# Shaping a minibinder for a plant CS domain

The target is a CS domain-containing protein from seed plants, possibly just one domain of it: MAEKLAPEKRHSFLHNGQKVFEWDQTLDEVNMYINLPPNVHSKQFYCKIQSKHLELGIKGNPPYLNHDLTCPVKTDSSFWTLEDDIMHITLQKRDKGQTWASPIVGQGQLDPYATDLEQKRLMLQRFQEEIAINIEIVKNRVTLTHIPNVGHVTLL

The starting design is a 65-residue minibinder: QKKKKRFYVYMNEDDDEESSNAGKKKVLAKGIRRLEERRERGESSDEDEEMMESLRRYLRRLAAQ

Folding the sequences together gives this model.
């Protein structure tokens, strides 16, 4: 079995051989994933998302990340979650359709080939989303025509 | 030692909550969607169901404004 070429995996940023974060993106969002250290209560984690800046870590310690974002984000709809053992940061792109080559300036940078693949993947995602919207419209039209009104006759 | 599966949503808010109601609705909808996806994968817990219901109540309250 041939290995998967360019599987749909999160991109990894490593520093000194250690994974700092993983990330991926959609047309509208950039996601970052950070493995949480064990034995730290959820209340000790913080994440502050500003339009062009991200700071996060454990309260009372130097920040784990404190860096500028590659492009501006919408702060009012950007958020973060603690999902089991992972901090998941969801950044809403201010410029939808802009493909990010990294989430943080100088960190997690995709090379030009990987950036091109990312752009093509997002184009495919756009196409898939358009198909899903069209299916939803068709389902809603079928639902509306299935009305228990005896006076309406639908041709077979 | 097995950890309970948990999911917490944290909003990124400034001091003026009213200025971001559209943003809050979007965040809540996405949080609910992620919890639904966990349930579909069979990974949901009772705490996840409580969180989902809390998010739905908050979203309904914002939508009623």
């Amino acid at each position: 079995m041939a290995e998967k070429l360019a599987p749909e995996k999160r991109h990894s940023f490593l520093h000194n051989g250690q994974k700092v974060f993983e990330w991926d993106q959609t047309l509208d969002e950039v996601n970052m994933y950070i493995n949480l250290p064990p034995n730290v209560h959820s209340k000790q984690f913080y994440c502050k998302i500003q339009s062009k800046h991200l700071e996060l870590g454990i309260k009372g310690n130097p920040p784990y990340l404190n860096h500028d974002l590659t492009c501006p984000v919408k702060t009012d709809s950007s958020f973060w979650t603690l999902e089991d053992d992972i901090m998941h940061i969801t950044l809403q792109k201010r410029d939808k359709g802009q493909t990010w080559a990294s989430p943080i300036v100088g960190q997690g940078q995709l090379d030009p080939y990987a950036t091109d693949l990312e752009q093509k993947r997002l184009m495919l995602q756009r196409f898939q989303e358009e198909i899903a919207i069209n299916i939803e419209i068709v389902k809603n039209r079928v639902t509306l025509t299935h009305i228990p009104n005896v006076g309406h006759v639908t041709l077979l | 030692q097995k950890k309970k599966k948990r999911f917490y949503v944290y909003m990124n808010e400034d001091d003026d909550e009213e200025s971001s109601n559209a943003g809050k609705k979007k965040v809540l909808a996405k949080g609910i969607r992620r919890l639904e996806e966990r349930r579909e994968r069979g990974e949901s817990s009772d705490e996840d169901e409580e969180m989902m219901e809390s998010l739905r109540r908050y979203l309904r309250r914002l939508a009623a404004q």

The site centers on the target strand running from Phe79 to Glu83. A short binder strand, Tyr8 to Tyr10, pairs with it, backbone to backbone, while a binder helix lays Val27, Lys30 and Arg34 over the target's Phe79. A binder loop links strand and helix.

Structures and binding outcomes here all come from computer prediction, with nothing measured at the bench. Each round is compared with the working design, the best one so far.

## The paired strand and the helix

Are R6K and F7I worth making? Probably not: binding is predicted to fall sharply.

Like the arginine it replaces, the binder's Lys6 pairs with the backbone of the target's Asp84, but a further hydrogen bond to that residue disappears. Phe7 lay against the target's Thr81 and Glu83, whereas Ile7 reaches only Glu83, and the binder's Arg34 now bonds to Thr81. A shorter, branched side chain may cover this surface less well, though either change could be responsible.

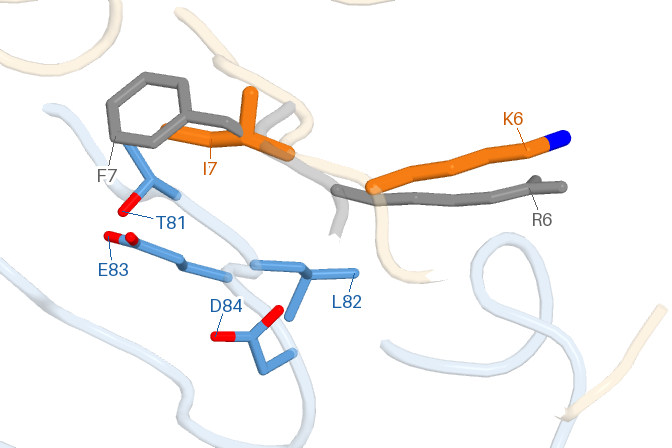
R6K and F7I near the target's Thr81, Leu82, Glu83 and Asp84, with old side chains in gray, new ones in orange and target residues in blue. Each close-up shows one of several predicted models, with close polar atoms joined by dashes; the discussion ignores those that don't recur across predictions.

Do K24M and V27L raise, lower or preserve binding? They lower predicted binding a great deal.

The binder's Lys24 only grazed the target's Asp76, but Val27 sat against the target's Ser77 and Phe79. The variant cannot be placed reliably, so its contacts are unknown. Leucine may be too long for the space valine fills.

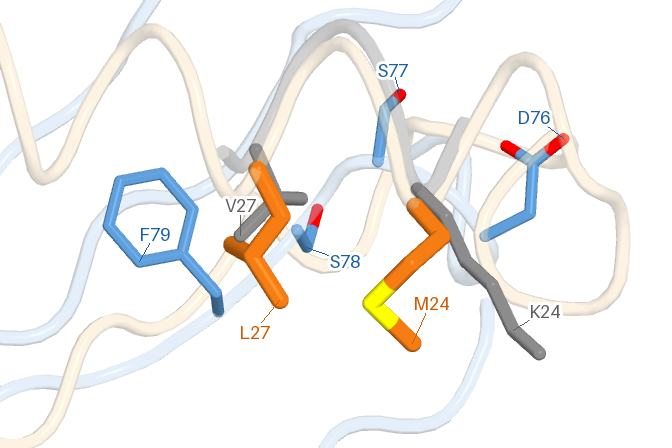
K24M and V27L, overlaid on the earlier pose, beside the target's Asp76, Ser77, Ser78 and Phe79.

Do Y10M, N12Y and G23L make a weaker binder? Yes, much weaker in the prediction.

The binder's Tyr10 paired with the backbone of the target's Trp80 and rested against Trp80 and Leu82. Asn12 hydrogen-bonded to the backbones of the target's Ile49 and Thr75, while Gly23 skimmed Asp76 and Ser77. No dependable pose emerges. Losing a ring, losing a small amide and adding bulk at a glycine are all plausible costs.

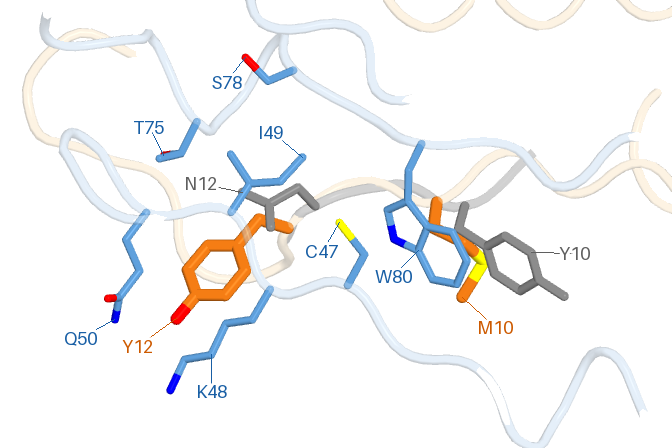
Y10M and N12Y among target residues including Ile49, Thr75 and Trp80.

Which binds more tightly, the working design or a variant with K5E, M11P and N12S? The working design is predicted to, by a wide margin.

The variant's placement is uncertain, but chemistry suggests several problems. Glu5 brings negative charge where lysine touched the target's Asp84. Pro11 stiffens the strand's end, where methionine brushed the target's Phe79. Ser12 may be too short for asparagine's bonds to the target's Ile49 and Thr75.

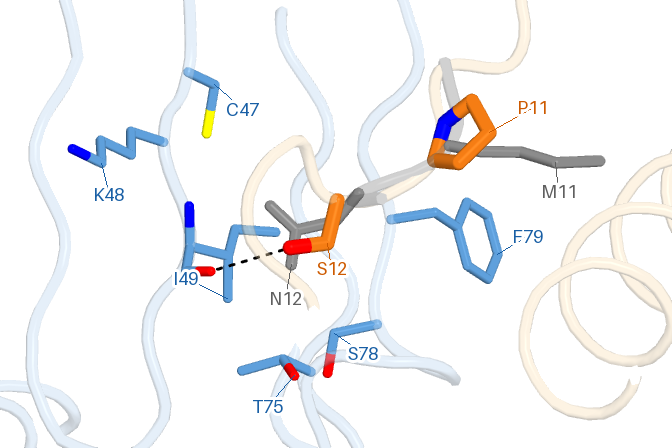
M11P and N12S near the target's Ile49, Thr75 and Phe79.

Would K3R, Y8F and V9G pay off? Probably not, since a large loss of binding is expected.

The binder's Lys3 formed a salt bridge with the target's Asp85, Tyr8 touched the target's Ser42 and Leu82, and Val9 lay on its Thr81. The model finds no convincing arrangement for the variant. The first two swaps are conservative, so one suspect is glycine, which removes a side chain and tends to destabilize strands.

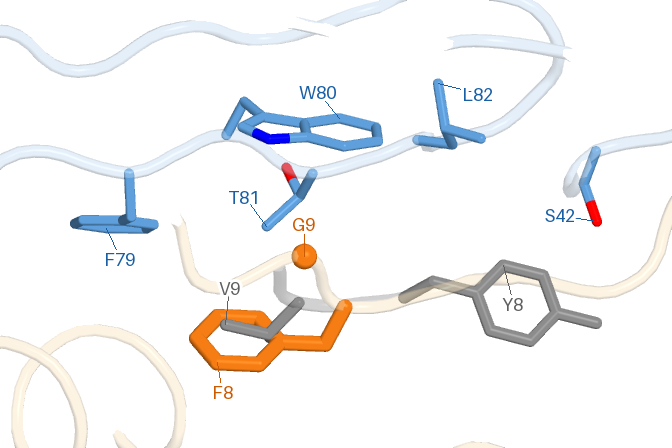
Y8F and V9G beside the target's Ser42 and its strand from Phe79 to Leu82.

What do F7Y and S20N do to binding? The prediction has it dropping steeply.

Tyr7 keeps phenylalanine's contacts with the target's Thr81 and Glu83. Asn20 hydrogen-bonds to the target's Asp76, which serine only approached. The binder's Arg34 settles against the target's Thr90 but loses its salt bridge to Glu83 and its bond to His88. These mixed shifts do not clearly explain so large a drop.

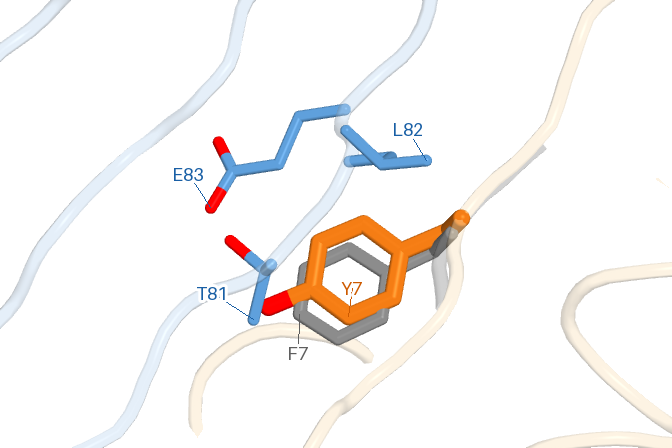
F7Y beside the target's Thr81, Leu82 and Glu83.

## The strand and its flanking loops

Do Y8K and D15G weaken the binder? No, they are predicted to strengthen it.

Lys8 gives up tyrosine's side-chain contact with the target's Leu82, but keeps the backbone pairing and still touches the target's Ser42. Asp15 had no lasting partner, and Gly15 sits lightly by the target's Ile49 and Thr75. Its neighbors gain more: the binder's Asp14 meets the target's Lys48 and bonds to Gln50, and Asp16 also reaches Gln50. Glycine's flexibility may let this acidic loop settle, although neither change is tested alone. Both enter the working design.

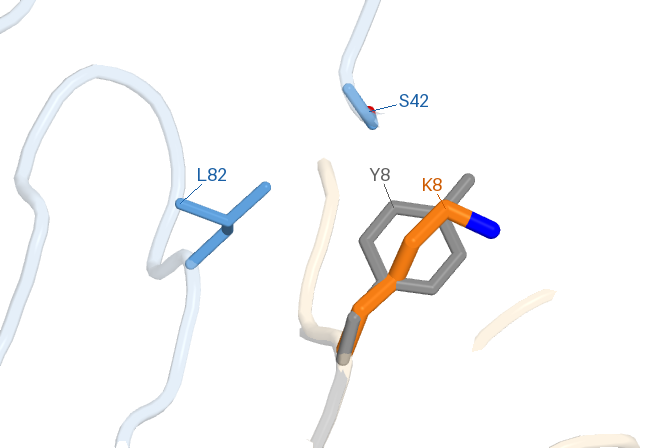
Y8K next to the target's Ser42 and Leu82.

Between this new working design and a variant with K5R and V27Y, which holds on more tightly? The working design, and the predicted gap is large.

The binder's Lys5 hardly contacted the target's Asp84, and arginine preserves its charge. Tyr27, however, puts a large ring where valine fitted against the target's Ser77 and Phe79. With no trustworthy pose, crowding is only an inference, but it would fit the earlier leucine result too.

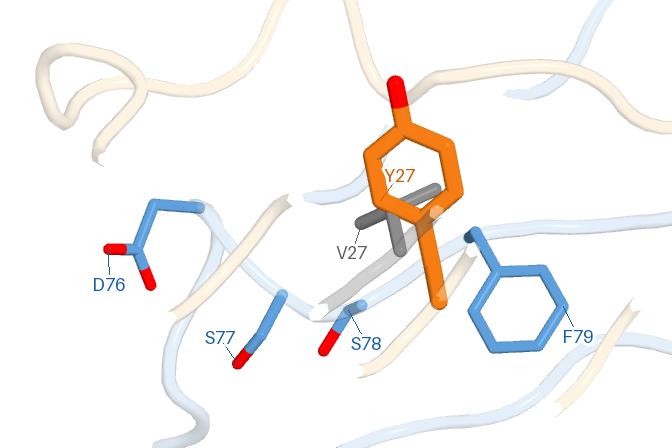
V27Y near the target's Asp76, Ser77, Ser78 and Phe79.

Is there anything to gain from V9T and Y10W? Probably not; computed binding falls a long way.

The binder's Val9 touched the target's Phe79 and Thr81, and Tyr10 lay against its Trp80 and Leu82. The variant's position is unresolved. Threonine adds polarity beside an aromatic ring, and tryptophan may overfill tyrosine's place. Either could disturb the strand pairing.

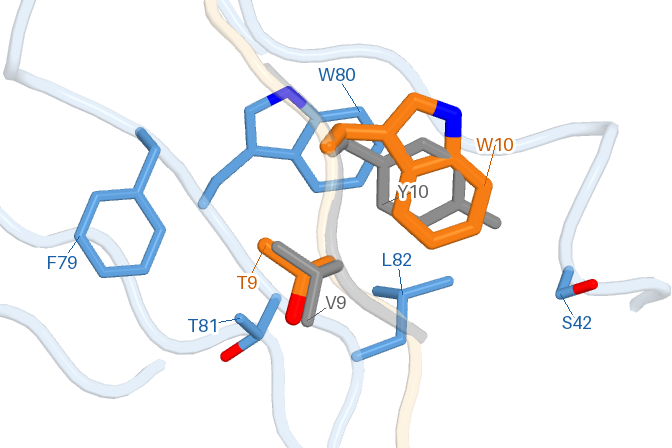
V9T and Y10W along the target's Phe79 to Leu82, with its Ser42 nearby.

Do K8R, S19E and R34P raise binding, lower it or leave it alone? They are expected to lower it severely.

Arg8 keeps lysine's charge beside the target's Ser42, while Glu19 puts an acid where serine skirted the target's Asp76. Pro34 removes an arginine that engaged the target's Phe79, Glu83, His88 and Thr90, and proline also breaks helices. That makes it the likeliest culprit, though the variant yields no reliable structure for checking.

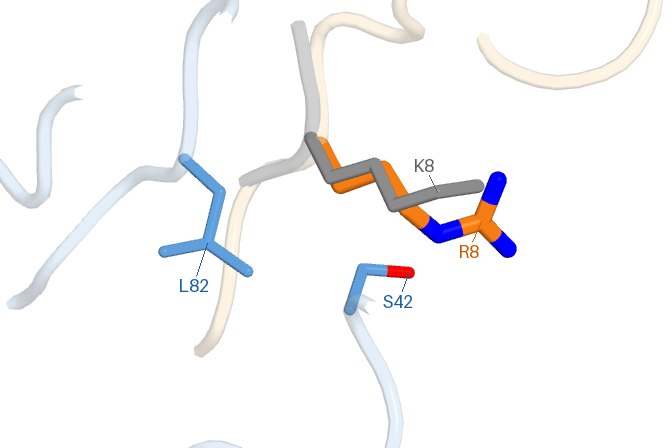
K8R beside the target's Ser42 and Leu82.

Is a binder with Y10T, S19Y and G23S any weaker? Yes, it is predicted to be plainly weaker.

Thr10 keeps tyrosine's backbone pairing and contact with the target's Trp80 but no longer reaches Leu82. Tyr19 does more than serine did, lying against the target's Asp76 and Ser77 and bonding to the backbone of Ser78. Ser23, like glycine, stays at the fringe. Meanwhile the binder's Glu17 gains backbone bonds but nears the target's like-charged Asp76, and Asp16 loses its contact with the target's Gln50 and its bonds to Ser51. The losses apparently outweigh the gains.

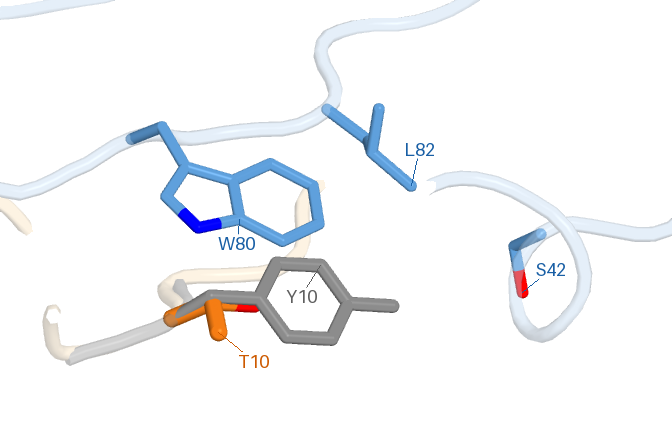
Y10T with the target's Ser42, Trp80 and Leu82.

## The acidic loop and the approach to the strand

Which is the tighter binder, the variant with K3P, F7M and D16E or the working design? The prediction strongly favors the working design.

Binder position 3 has no stable partner before or after. Met7 touches the target's Glu83 but misses Thr81. Asp16 lay against the target's Gln50 and hydrogen-bonded to Ser51, whereas Glu16, one carbon longer, holds nothing consistently. The binder's Asp14 also releases the target's Lys48 and Gln50, and Arg34 loses its salt bridge to Glu83. The loop may depend on aspartate's length as well as its charge.

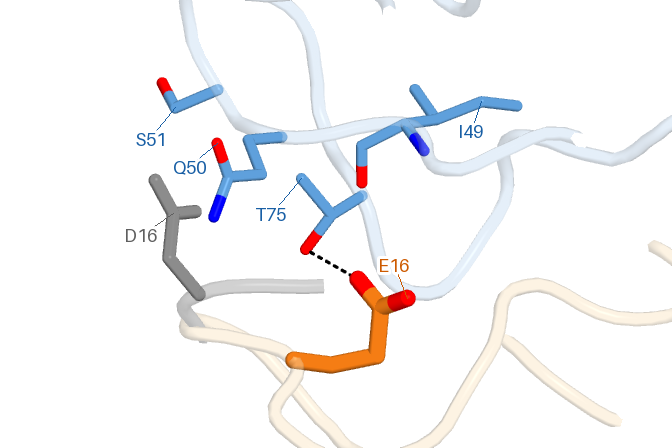
D16E near the target's Ile49, Gln50, Ser51 and Thr75.

How about E17K and S20E, are they worthwhile? Probably not, with binding predicted to drop heavily.

The binder's Glu17 hydrogen-bonded to the target's Thr75 and formed a salt bridge with its Arg94. Lys17 reverses the charge and finds no regular partner. Glu20 still touches the target's Asp76, acid against acid, but loses serine's hydrogen bonds to it. The binder's Asp14 and Asp16 lose contacts too, suggesting that the loop shifts as a unit.

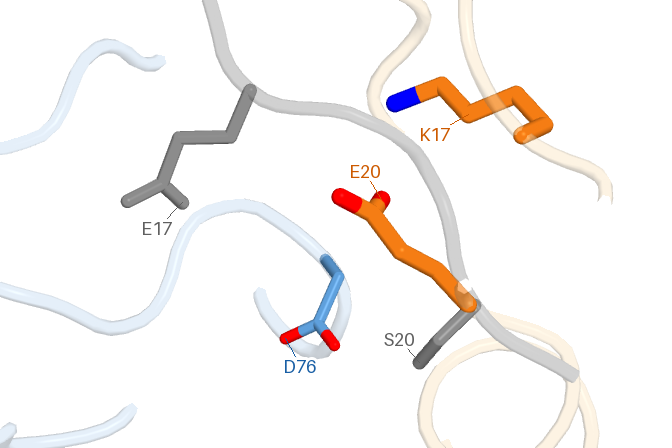
E17K and S20E, with the old binder overlaid on the new pose, near the target's Asp76.

Do R6T and S20T move binding up, down or neither? Neither: predicted binding stays about the same.

Thr6 loses arginine's hydrogen bond to the target's Ser42 and some contact with Asp84, but its backbone still bonds to Asp84. Thr20 retains serine's hydroxyl and its bonds to the target's Asp76. The long side chain at binder position 6 seems dispensable. With no clear gain, the working design stays as it is.

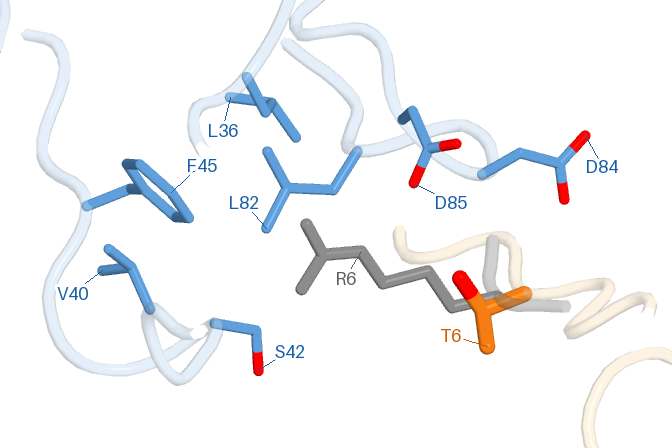
R6T among target residues including Ser42, Leu82, Asp84 and Asp85.

Do E17A and E18D loosen the binder's grip? Yes, greatly, according to the model.

Asp18 is as peripheral to the target's Asp76 as glutamate was. Ala17 cannot make Glu17's links to the target's Thr75 and Arg94, and the binder's Asp14 and Asp16 again lose contacts around the target's Gln50 and Ser51. Together with the lysine result, this suggests that Glu17 anchors the loop.

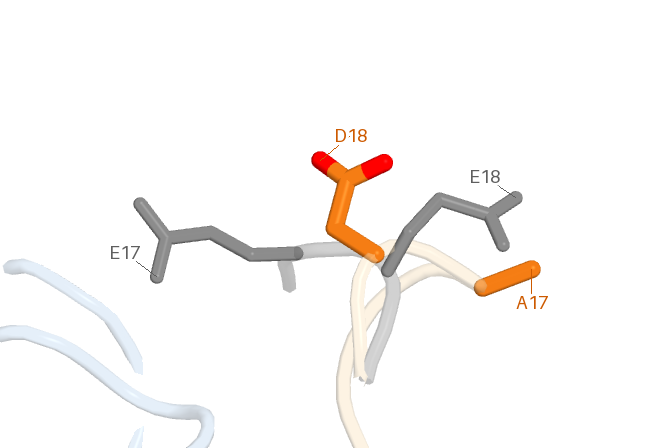
E17A and E18D, with the old binder overlaid on the new pose and no target residue close enough to draw.

Which binds more tightly, a variant with R6P, F7M and E18P or the working design? The variant is predicted to.

Pro6 gives up arginine's bonds to the target's Ser42 and Asp84 and just brushes Leu82. Met7 this time covers both the target's Thr81 and Glu83, as phenylalanine did, and Pro18 remains marginal to its Asp76. The binder's Glu17 gains contact with the target's Ser51, and Lys30 bonds to its Gln92. Against that, the Arg34 salt bridge to the target's Glu83 and some loop contacts go, and the binder's Glu43 nears the target's like-charged Asp84.

The contacts alone do not explain the gain. The prolines may stiffen the loops in a useful shape, but no single change can take the credit. All three are kept.

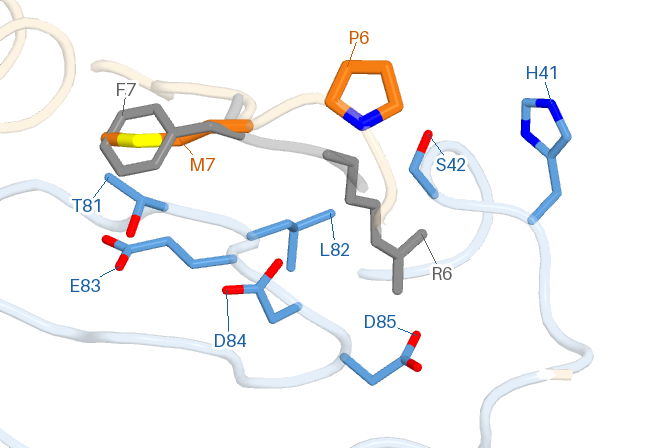
R6P and F7M near the target's Ser42 and its stretch from Thr81 to Asp85.

## The whole interface

The best design carries R6P, F7M, Y8K, D15G and E18P: QKKKKPMKVYMNEDGDEPSSNAGKKKVLAKGIRRLEERRERGESSDEDEEMMESLRRYLRRLAAQ

Its interface is modelled with confidence, and it is predicted to bind far better than the starting design.

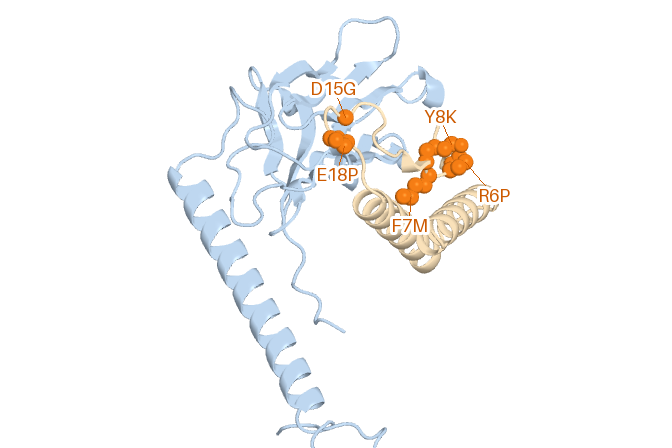
The final complex, with the target in pale blue, the binder in pale orange and side chains that differ from the start as orange spheres.

The predictions favor a binder strand that pairs with the target's Trp80 and Leu82, with valine at 9, tyrosine at 10 and, just beyond, asparagine at 12 bonding to the target's backbone. Position 8 accepts lysine, position 7 takes phenylalanine or methionine spanning the target's Thr81 and Glu83, and position 6 needs no arginine.

In the binder's loop, they favor aspartate at 16 for the target's Gln50 and Ser51, glutamate at 17 for its Thr75 and Arg94, and a small hydroxyl side chain at 20 for its Asp76. Glycine and proline fit at the lightly engaged positions 15 and 18. On the helix, they favor a compact Val27 with Lys30 and Arg34 over the target's Phe79, the last two also reaching polar partners.

Since the changes came in groups, the cautions are inferences: avoid extra bulk at binder position 27, glycine in the strand, proline in the helix, a longer acid at 16 and loss of the acid at 17.